The target was a DUF1993 domain-containing protein from Halieaceae, possibly one domain of it, with the sequence: MSLSFYDATVKPLIATIKNLQRVMKVGQRHITEQSLDEQALLNAQLFHDMFDLRTQIFAVQMLAGHQGALRIAGISPTATGAIESFADVDATLVTLLDDLKRIDAEAYEHRMNEPVQCDLPIGSAHFNTALEHMQQWVMPHTFFHVTTAYNILRHKGVPLGKSDFLGMVNMRLEK

The starting binder was a nanobody of 113 residues: QVQLVESGGGLVQPGRSLRLSCAASGYTISLAVMAWYRQAPGKQRELVASILDPLITHYADSVKGRFTISRDNGKNTVYLQMNSLKPEDTAVYYCNVRTRNYWGQGTQVTVSS

The two are predicted to dock like this:
């Protein structure tokens, strides 16, 4: 049995976004428990020319959903609002996850070898196949922004570790 | 105070082009998700295009290949280049800071012969 296009691309994205959702809930709980300024975390940046936390969440939505798997599947994204709270972060991620779960894996498989064109401000980007587009473009970009969101929270003192980032993994430990 | 001021709308014939501008003040657009929406009479507002950075853009299916979103960070301005305009592109076009729900007052685009 070969690995399906869905299992190679959409499933890893769903897993990573669920892990991001968990990470953001740890952040939300930390704010409540420590009586912190929620806007200070949402506006936090690792460096002055990098996106703040709320914008990292939108980047994940735009890359994984709008430009990525939903576009290839031909599914219109469900609209989401601005991010003015950690509750809005959760609503955005829940909506993205629900949209991704609407993808029909069999119909998605039929699109694996179709070429993809992305119109960018700097020109048109062309990928020979949707598989290449997802694996070389969409997934690494999504992981970049997910990791950046984690690092912003960790830098601001949220008690996160790699286990929060990885979530459940299929691993058997032998002594 | 955040202000977004759209300009460049007007009446044009089908097949022609317009360039919309959105000048922002009180907010730095280079670190935000900027978007253009449009609303035709009696219809719901719909997303036309959004830009996070030069590598991350999104377009509605109805405008792909015809419209291009861009920005000039030095002028703190977002643009929508609209080519091959069709009567169904007739709407009020709004500039929006997606990340913070800031809206301009809109500019009318009318495409008719």

The site comprised target helices and nearby loops. From the binder's CDR2 loop, Leu52, Leu55 and Ile56 covered a hydrophobic surface that included target Phe51, Met62, Leu63, Ile122 and Trp137. CDR1 reached target Asp49 and Met62, while CDR3 lay against Phe58 and the charged Arg54 and Glu84. Residues are numbered sequentially along each chain, not by an antibody scheme. All structures and outcomes described here were computed, and none was measured.

The first mutant changed binder threonine 99 to aspartate and ranked about level with the start, which remained the working design. Aspartate kept threonine's packing against target Arg54, Thr55 and Phe58 and added a hydrogen bond to Thr55, but it lay near the like charge of Asp52. Binder Arg100 traded its salt bridge with target Glu84 for one with Asp52. The gains and costs may have cancelled.

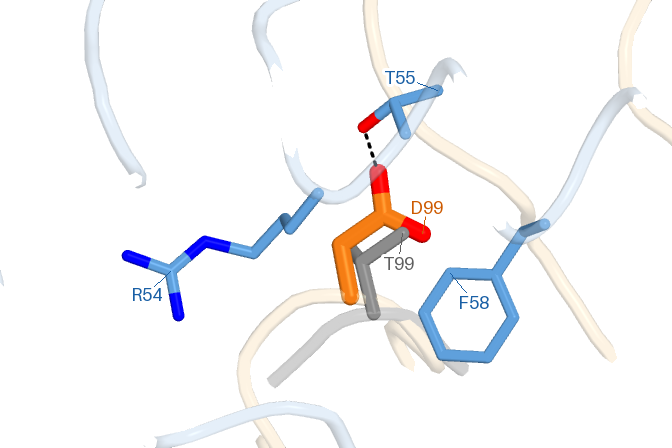
Threonine 99 to aspartate, with the old side chain gray, the new one orange, and target Arg54, Thr55 and Phe58 blue. Throughout, dashed lines are the polar contacts of just the one model drawn; the text follows the consensus of the predictions, so the two can differ.

Pairing threonine 99 to tyrosine with arginine 100 to glutamate was predicted to impair binding severely. The mutant could not be placed reliably on the target. A large ring may not have fitted where threonine sat, and glutamate put a negative charge where arginine had paired with target Glu84. Either substitution could have been responsible.

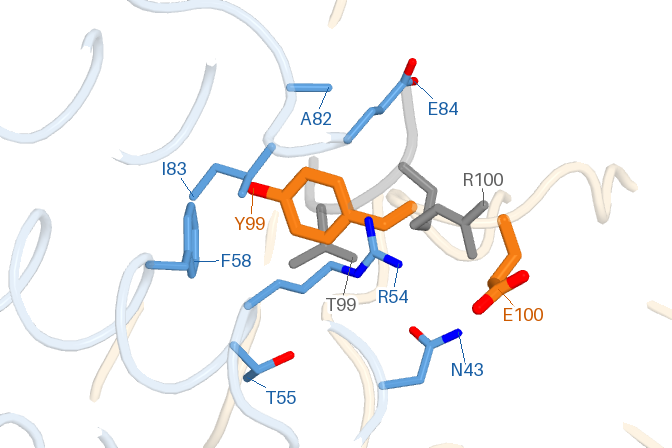
Threonine 99 to tyrosine and arginine 100 to glutamate, near target Arg54, Phe58 and Glu84.

A mutant combining serine 50 to glutamine, isoleucine 51 to phenylalanine and threonine 99 to tyrosine ranked far lower. Its position on the target was uncertain. Binder Ser50 and Ile51 had only grazed target Met62 and Pro121, respectively. All three substitutions added bulk, so crowding was a plausible cause.

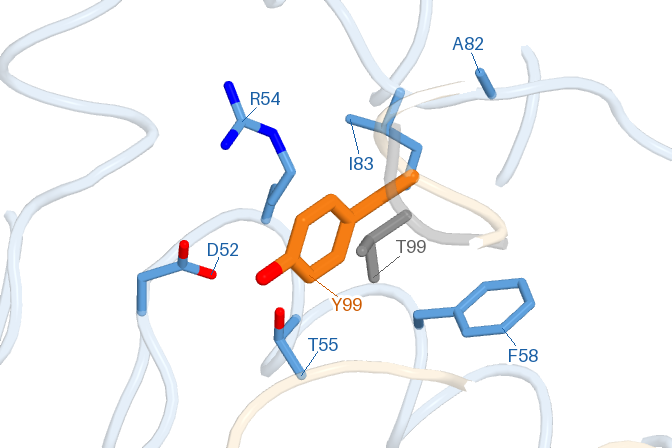
Threonine 99 to tyrosine, with target Asp52, Arg54, Thr55 and Phe58.

With serine 50 to lysine and arginine 100 to glycine, the binder was greatly inferior by the score, and no dependable complex emerged. Lysine brought a long, charged side chain to a position beside hydrophobic target Met62. Glycine removed the side chain that had rested on target Arg54 and paired with Glu84, and it may also have loosened CDR3.

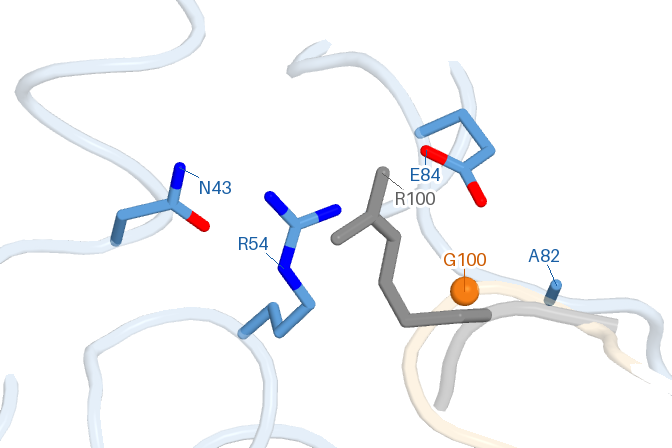
Arginine 100 to glycine, superimposed on the working design's pose beside target Arg54 and Glu84.

The single substitution of aspartate 53 to leucine ranked lower. Aspartate had made no consistent contact with the target, whereas leucine packed against target Phe51, and binder Leu31 gained the same partner. These contacts did not explain the decline, but they showed that added hydrophobic contact need not make a better design.

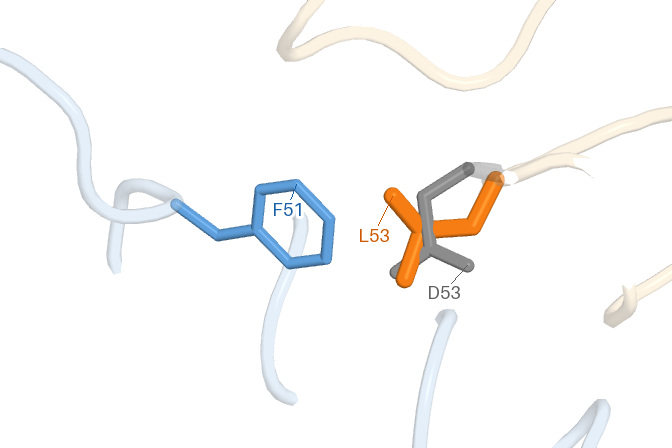
Aspartate 53 to leucine, beside target Phe51.

Tyrosine 59 to glutamate, together with threonine 99 to tyrosine, was predicted to impair binding greatly and left the binding geometry unresolved. Binder Tyr59 had lightly touched target Asp119, which glutamate might repel. Tyr99 was now common to three mutants that could not be placed, which cast suspicion on it, although none tested it alone.

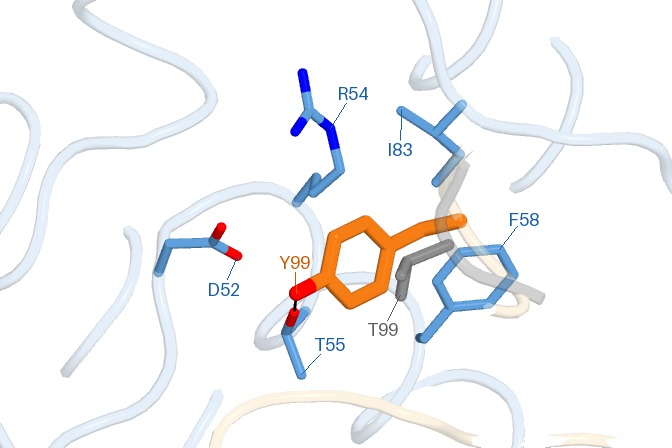
Threonine 99 to tyrosine, among target Arg54, Thr55, Phe58 and Ile83.

Changing threonine 99 to alanine was predicted to improve binding, and this mutant became the working design. Alanine gave up contact with target Thr55 but still lay against Arg54 and Phe58, and its backbone formed a hydrogen bond with that of target Ile83. The smaller side chain probably let the two main chains approach, outweighing the loss of a hydrogen bond from binder Arg98 to target Gly81.

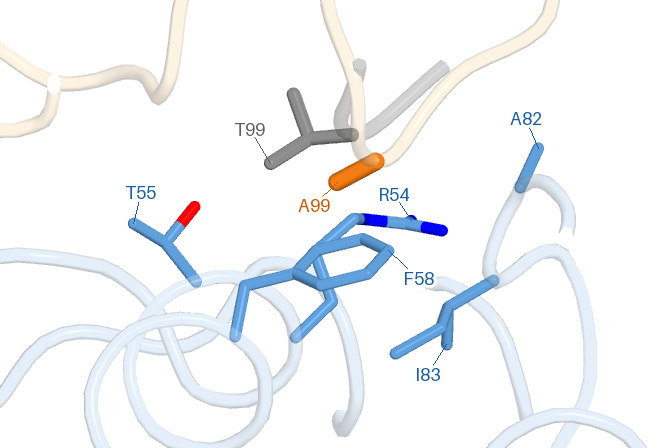
Threonine 99 to alanine, with target Arg54, Thr55, Phe58 and Ile83.

Histidine 58 to leucine and alanine 99 to methionine together ranked far lower. Leucine kept histidine's contact with target His66 and added Met62 and Gln67. Methionine retained the backbone bond to target Ile83 but exchanged Phe58 for Thr55, and binder Leu55 lost target Ile122. These hydrophobic losses may have mattered, though with several contacts gained as well, the size of the fall was hard to explain.

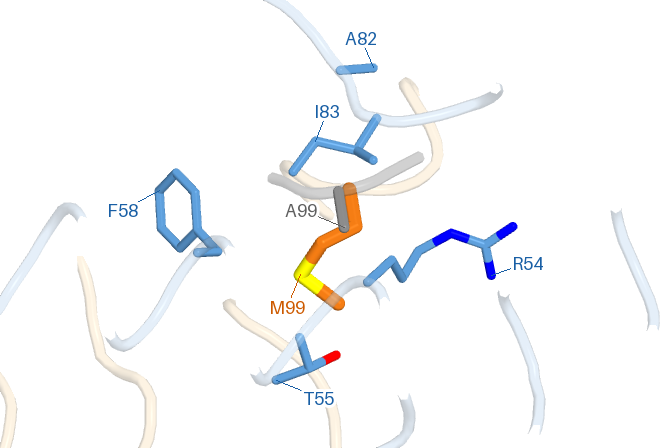
Alanine 99 to methionine, with target Arg54, Thr55, Phe58 and Ile83.

A mutant carrying valine 33 to leucine, histidine 58 to tyrosine and arginine 98 to asparagine was superior by the score, and all three substitutions were carried forward. Leucine reached target Phe58 as well as Met62, and tyrosine spanned target His66 and Pro77 where histidine had met only His66. Asparagine stayed against Phe58 without arginine's hydrogen bond to target Thr80.

Elsewhere, binder Leu52 gained target Thr55 and Phe58, and binder Asp53 settled against Phe51, while Ala99 lost its contacts with target Arg54, Phe58 and Ile83. Fuller coverage of the hydrophobic helical surface appeared to outweigh the lost hydrogen bonds, but no single substitution could be credited.

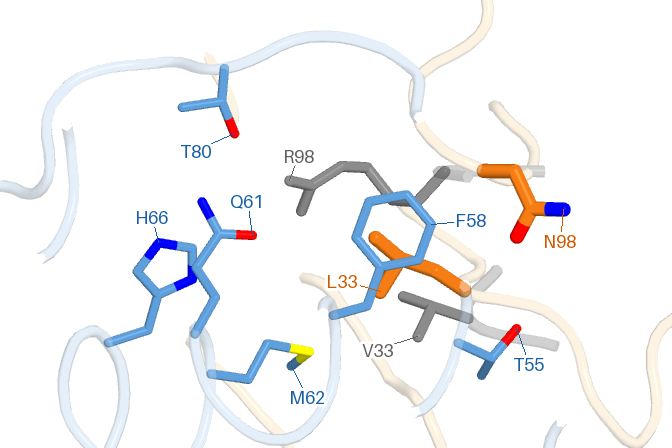
Arginine 98 to asparagine and valine 33 to leucine, with target Phe58, Met62 and Thr80.

Combining leucine 33 to glycine with aspartate 53 to leucine gave a mutant far inferior by the score. Without a side chain, position 33 lost target Met62 and only skimmed Thr55 and Phe58, probably leaving a gap over the helix. Leu53 lay against target Pro121 instead of Phe51 and, having been unfavorable alone, may have added to the cost.

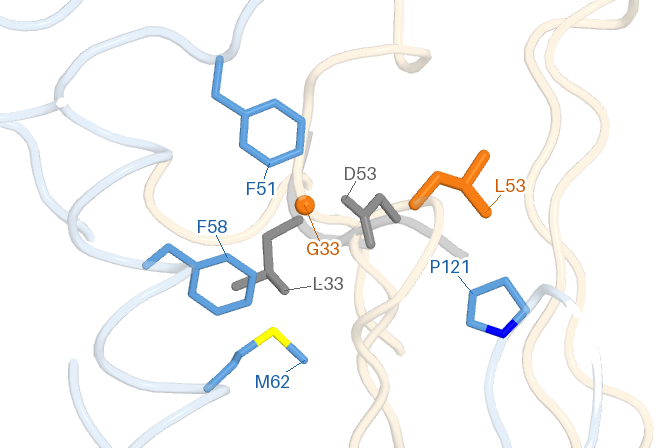
Leucine 33 to glycine and aspartate 53 to leucine, with target Phe51, Phe58, Met62 and Pro121.

Isoleucine 51 to serine, made alongside tyrosine 58 to phenylalanine, was predicted to impair binding. Phenylalanine preserved the ring's contacts with target His66 and Pro77. The small, polar serine lost isoleucine's packing against target Pro121, and binder Leu52 lost target Thr55. This pointed toward position 51, though a role for the tyrosine hydroxyl could not be excluded.

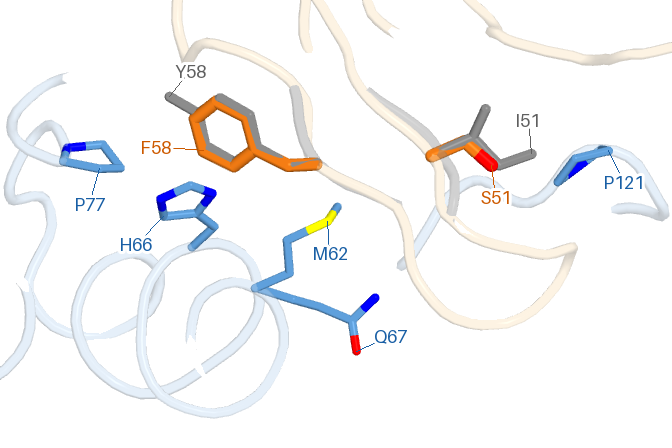
Tyrosine 58 to phenylalanine and isoleucine 51 to serine, with target His66, Pro77 and Pro121.

The combination of leucine 52 to asparagine, threonine 57 to alanine and tyrosine 58 to serine ranked far lower and yielded no trustworthy placement. Leu52 had nestled among target Phe51, Thr55, Phe58, Ala59 and Met62, a largely nonpolar setting that probably suited an amide poorly. Thr57 had hydrogen bonded to target Gln67 and Asp119, and alanine lacked its hydroxyl. Serine removed the ring that had covered target His66 and Pro77.

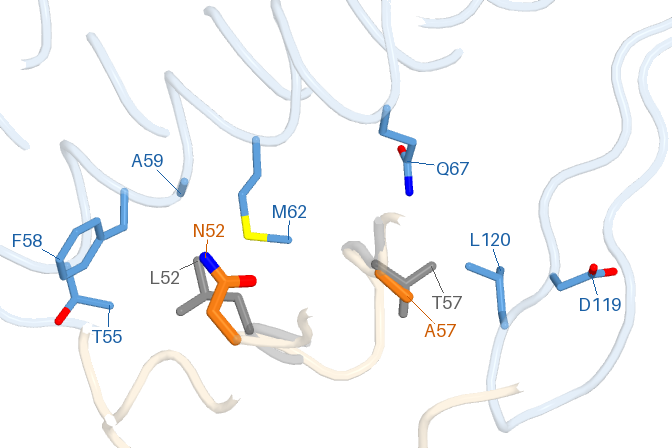
Leucine 52 to asparagine and threonine 57 to alanine, superimposed on the working design's pose near target Phe58, Met62, Gln67 and Asp119.

Aspartate 53 to isoleucine with proline 54 to glutamate was predicted to impair binding strongly. Isoleucine kept the contact with target Phe51, and glutamate pressed against Ile122, which proline had only brushed. Binder Tyr59 lost target Asp119. These modest changes explained little, but replacing proline and placing a branched residue beside it may have disturbed the shape of CDR2.

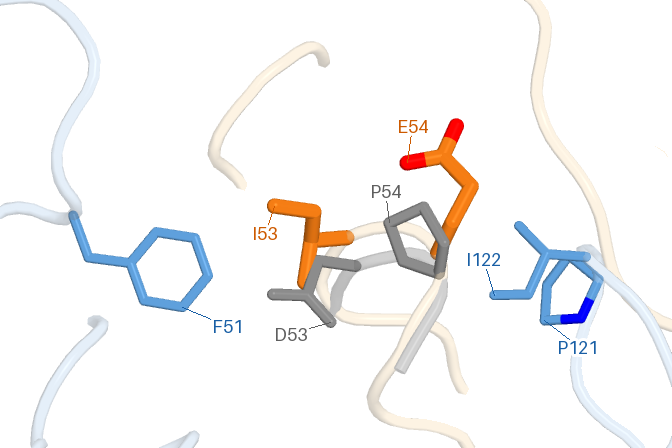
Proline 54 to glutamate and aspartate 53 to isoleucine, with target Phe51, Pro121 and Ile122.

Threonine 28 to serine with aspartate 53 to glycine ranked higher, and both entered the working design. Position 28 had no stable target contact before or after. Glycine only grazed target Phe51 and Pro121, while binder Ile56 gained target Ala59. Binder Leu55 lost a backbone hydrogen bond to target Gln67, and binder Tyr59 lost target Asp119. Glycine may have let CDR2 settle with less strain, although its effect was not separated from that of Ser28.

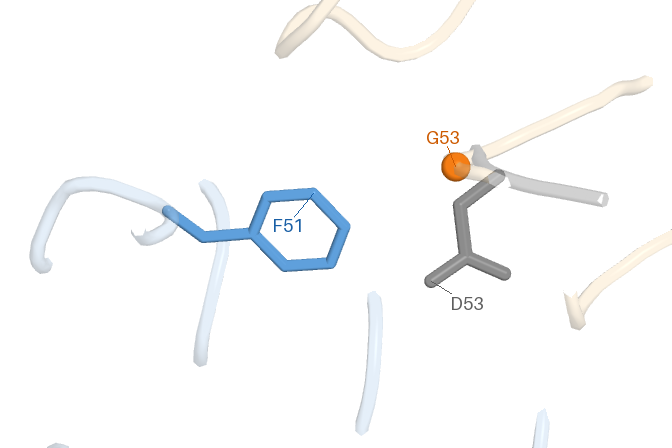
Aspartate 53 to glycine, beside target Phe51.

The mutant with leucine 33 to isoleucine and arginine 100 to glycine was far inferior by the score. Isoleucine met target Phe58 and Met62 as leucine had. Arg100 had by now only marginal contact with target Ala82 and Glu84; glycine lost even that, and binder Ala99 lost target Gly81. So large a decline was not evident from the contacts, and might have reflected a more flexible CDR3 or a poorer fit of isoleucine's branch.

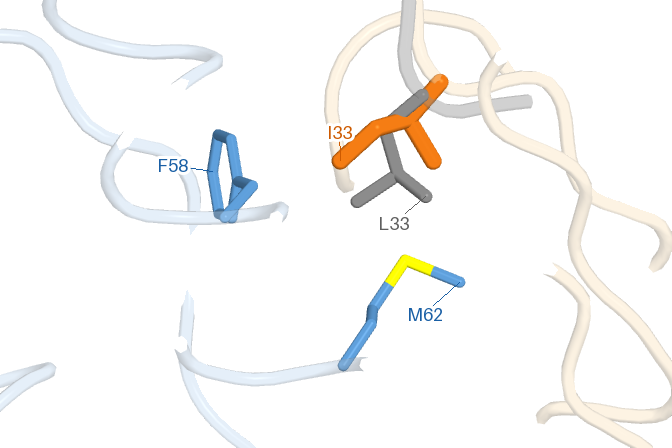
Leucine 33 to isoleucine, with target Phe58 and Met62.

Changing leucine 52 to histidine and glycine 53 to alanine was predicted to impair binding severely. Of leucine's target partners, histidine kept only Phe51, while alanine scarcely reached Leu120 and Pro121. The binder shifted, so that its Leu31, Leu33 and Leu55 lost target Phe51, Met62 and Trp137, respectively, and its framework residues Tyr37, Arg45 and Leu47 made new contacts. A polar ring at the center of the hydrophobic patch was a likely cause.

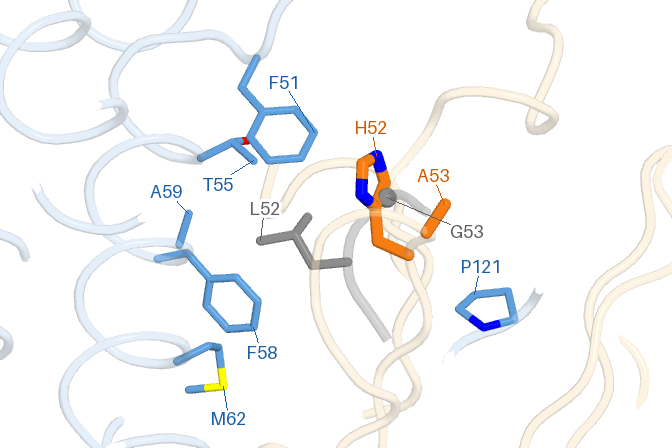
Leucine 52 to histidine and glycine 53 to alanine, with target Phe51, Phe58, Met62 and Pro121.

Leucine 33 to phenylalanine, combined with threonine 57 to glutamate, ranked lower. Phenylalanine still covered target Phe58 and Met62, but binder Leu52 lost Met62, perhaps displaced by the ring. Glutamate lay along target Asp119, Leu120 and Pro121 without the hydrogen bonds that Thr57 had made, and it placed one acidic side chain near another.

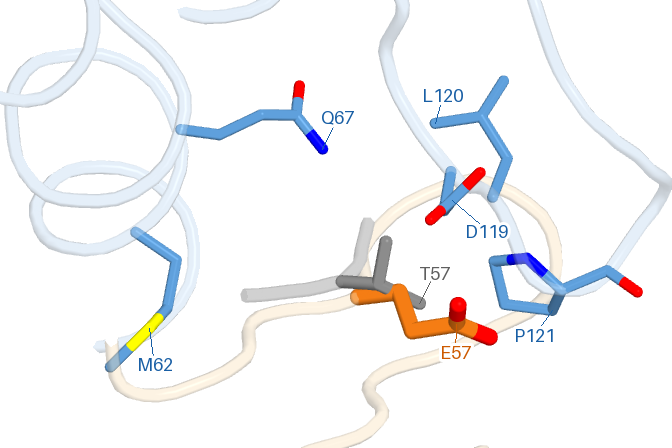
Threonine 57 to glutamate, with target Gln67, Asp119, Leu120 and Pro121.

The best design overall carried threonine 28 to serine, valine 33 to leucine, aspartate 53 to glycine, histidine 58 to tyrosine, arginine 98 to asparagine and threonine 99 to alanine. It ranked far higher than the start, and its interface was predicted with confidence. Its sequence was: QVQLVESGGGLVQPGRSLRLSCAASGYSISLALMAWYRQAPGKQRELVASILGPLITYYADSVKGRFTISRDNGKNTVYLQMNSLKPEDTAVYYCNVNARNYWGQGTQVTVSS

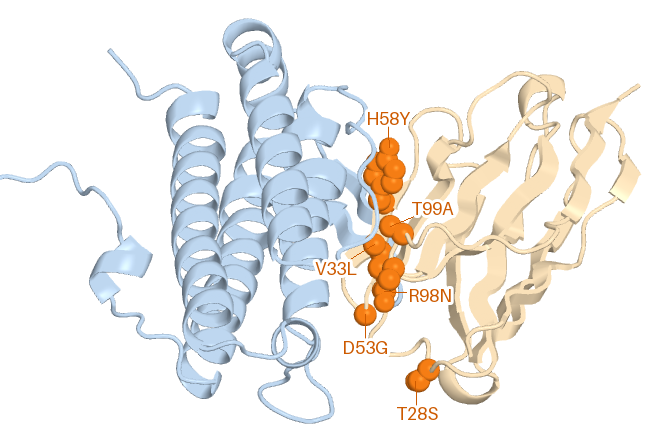
The final complex, with the target pale blue, the binder pale orange and the side chains that differ from the start as orange spheres.

For this target, the predictions favored a hydrophobic center of moderately sized aliphatic side chains. Binder Leu33 and Leu52 covered target Phe58 and Met62, supported by binder Ile56 on the same helical surface. Around them, binder Leu31 met target Phe51, Ile51 met target Pro121, and Leu55 lay among target Ile122, Trp137 and His141. At the margins, the favored design had an aromatic ring at position 58 against target His66 and Pro77, and a threonine at 57 bonded to target Gln67 and the backbone of Asp119. Asparagine at 98 sufficed to keep contact with target Phe58.

The predictions also favored small residues at two binder positions: glycine at 53, and alanine at 99, whose backbone finally bonded to that of target Ala82. They disfavored large hydrophobic residues at 53 and 99, polar replacements for Ile51 or Leu52, glycine at 33, and loss of Pro54 or Arg100. Of these preferences, only those for alanine at 99 and against leucine at 53 rested on single substitutions; the rest were inferred from combined mutants.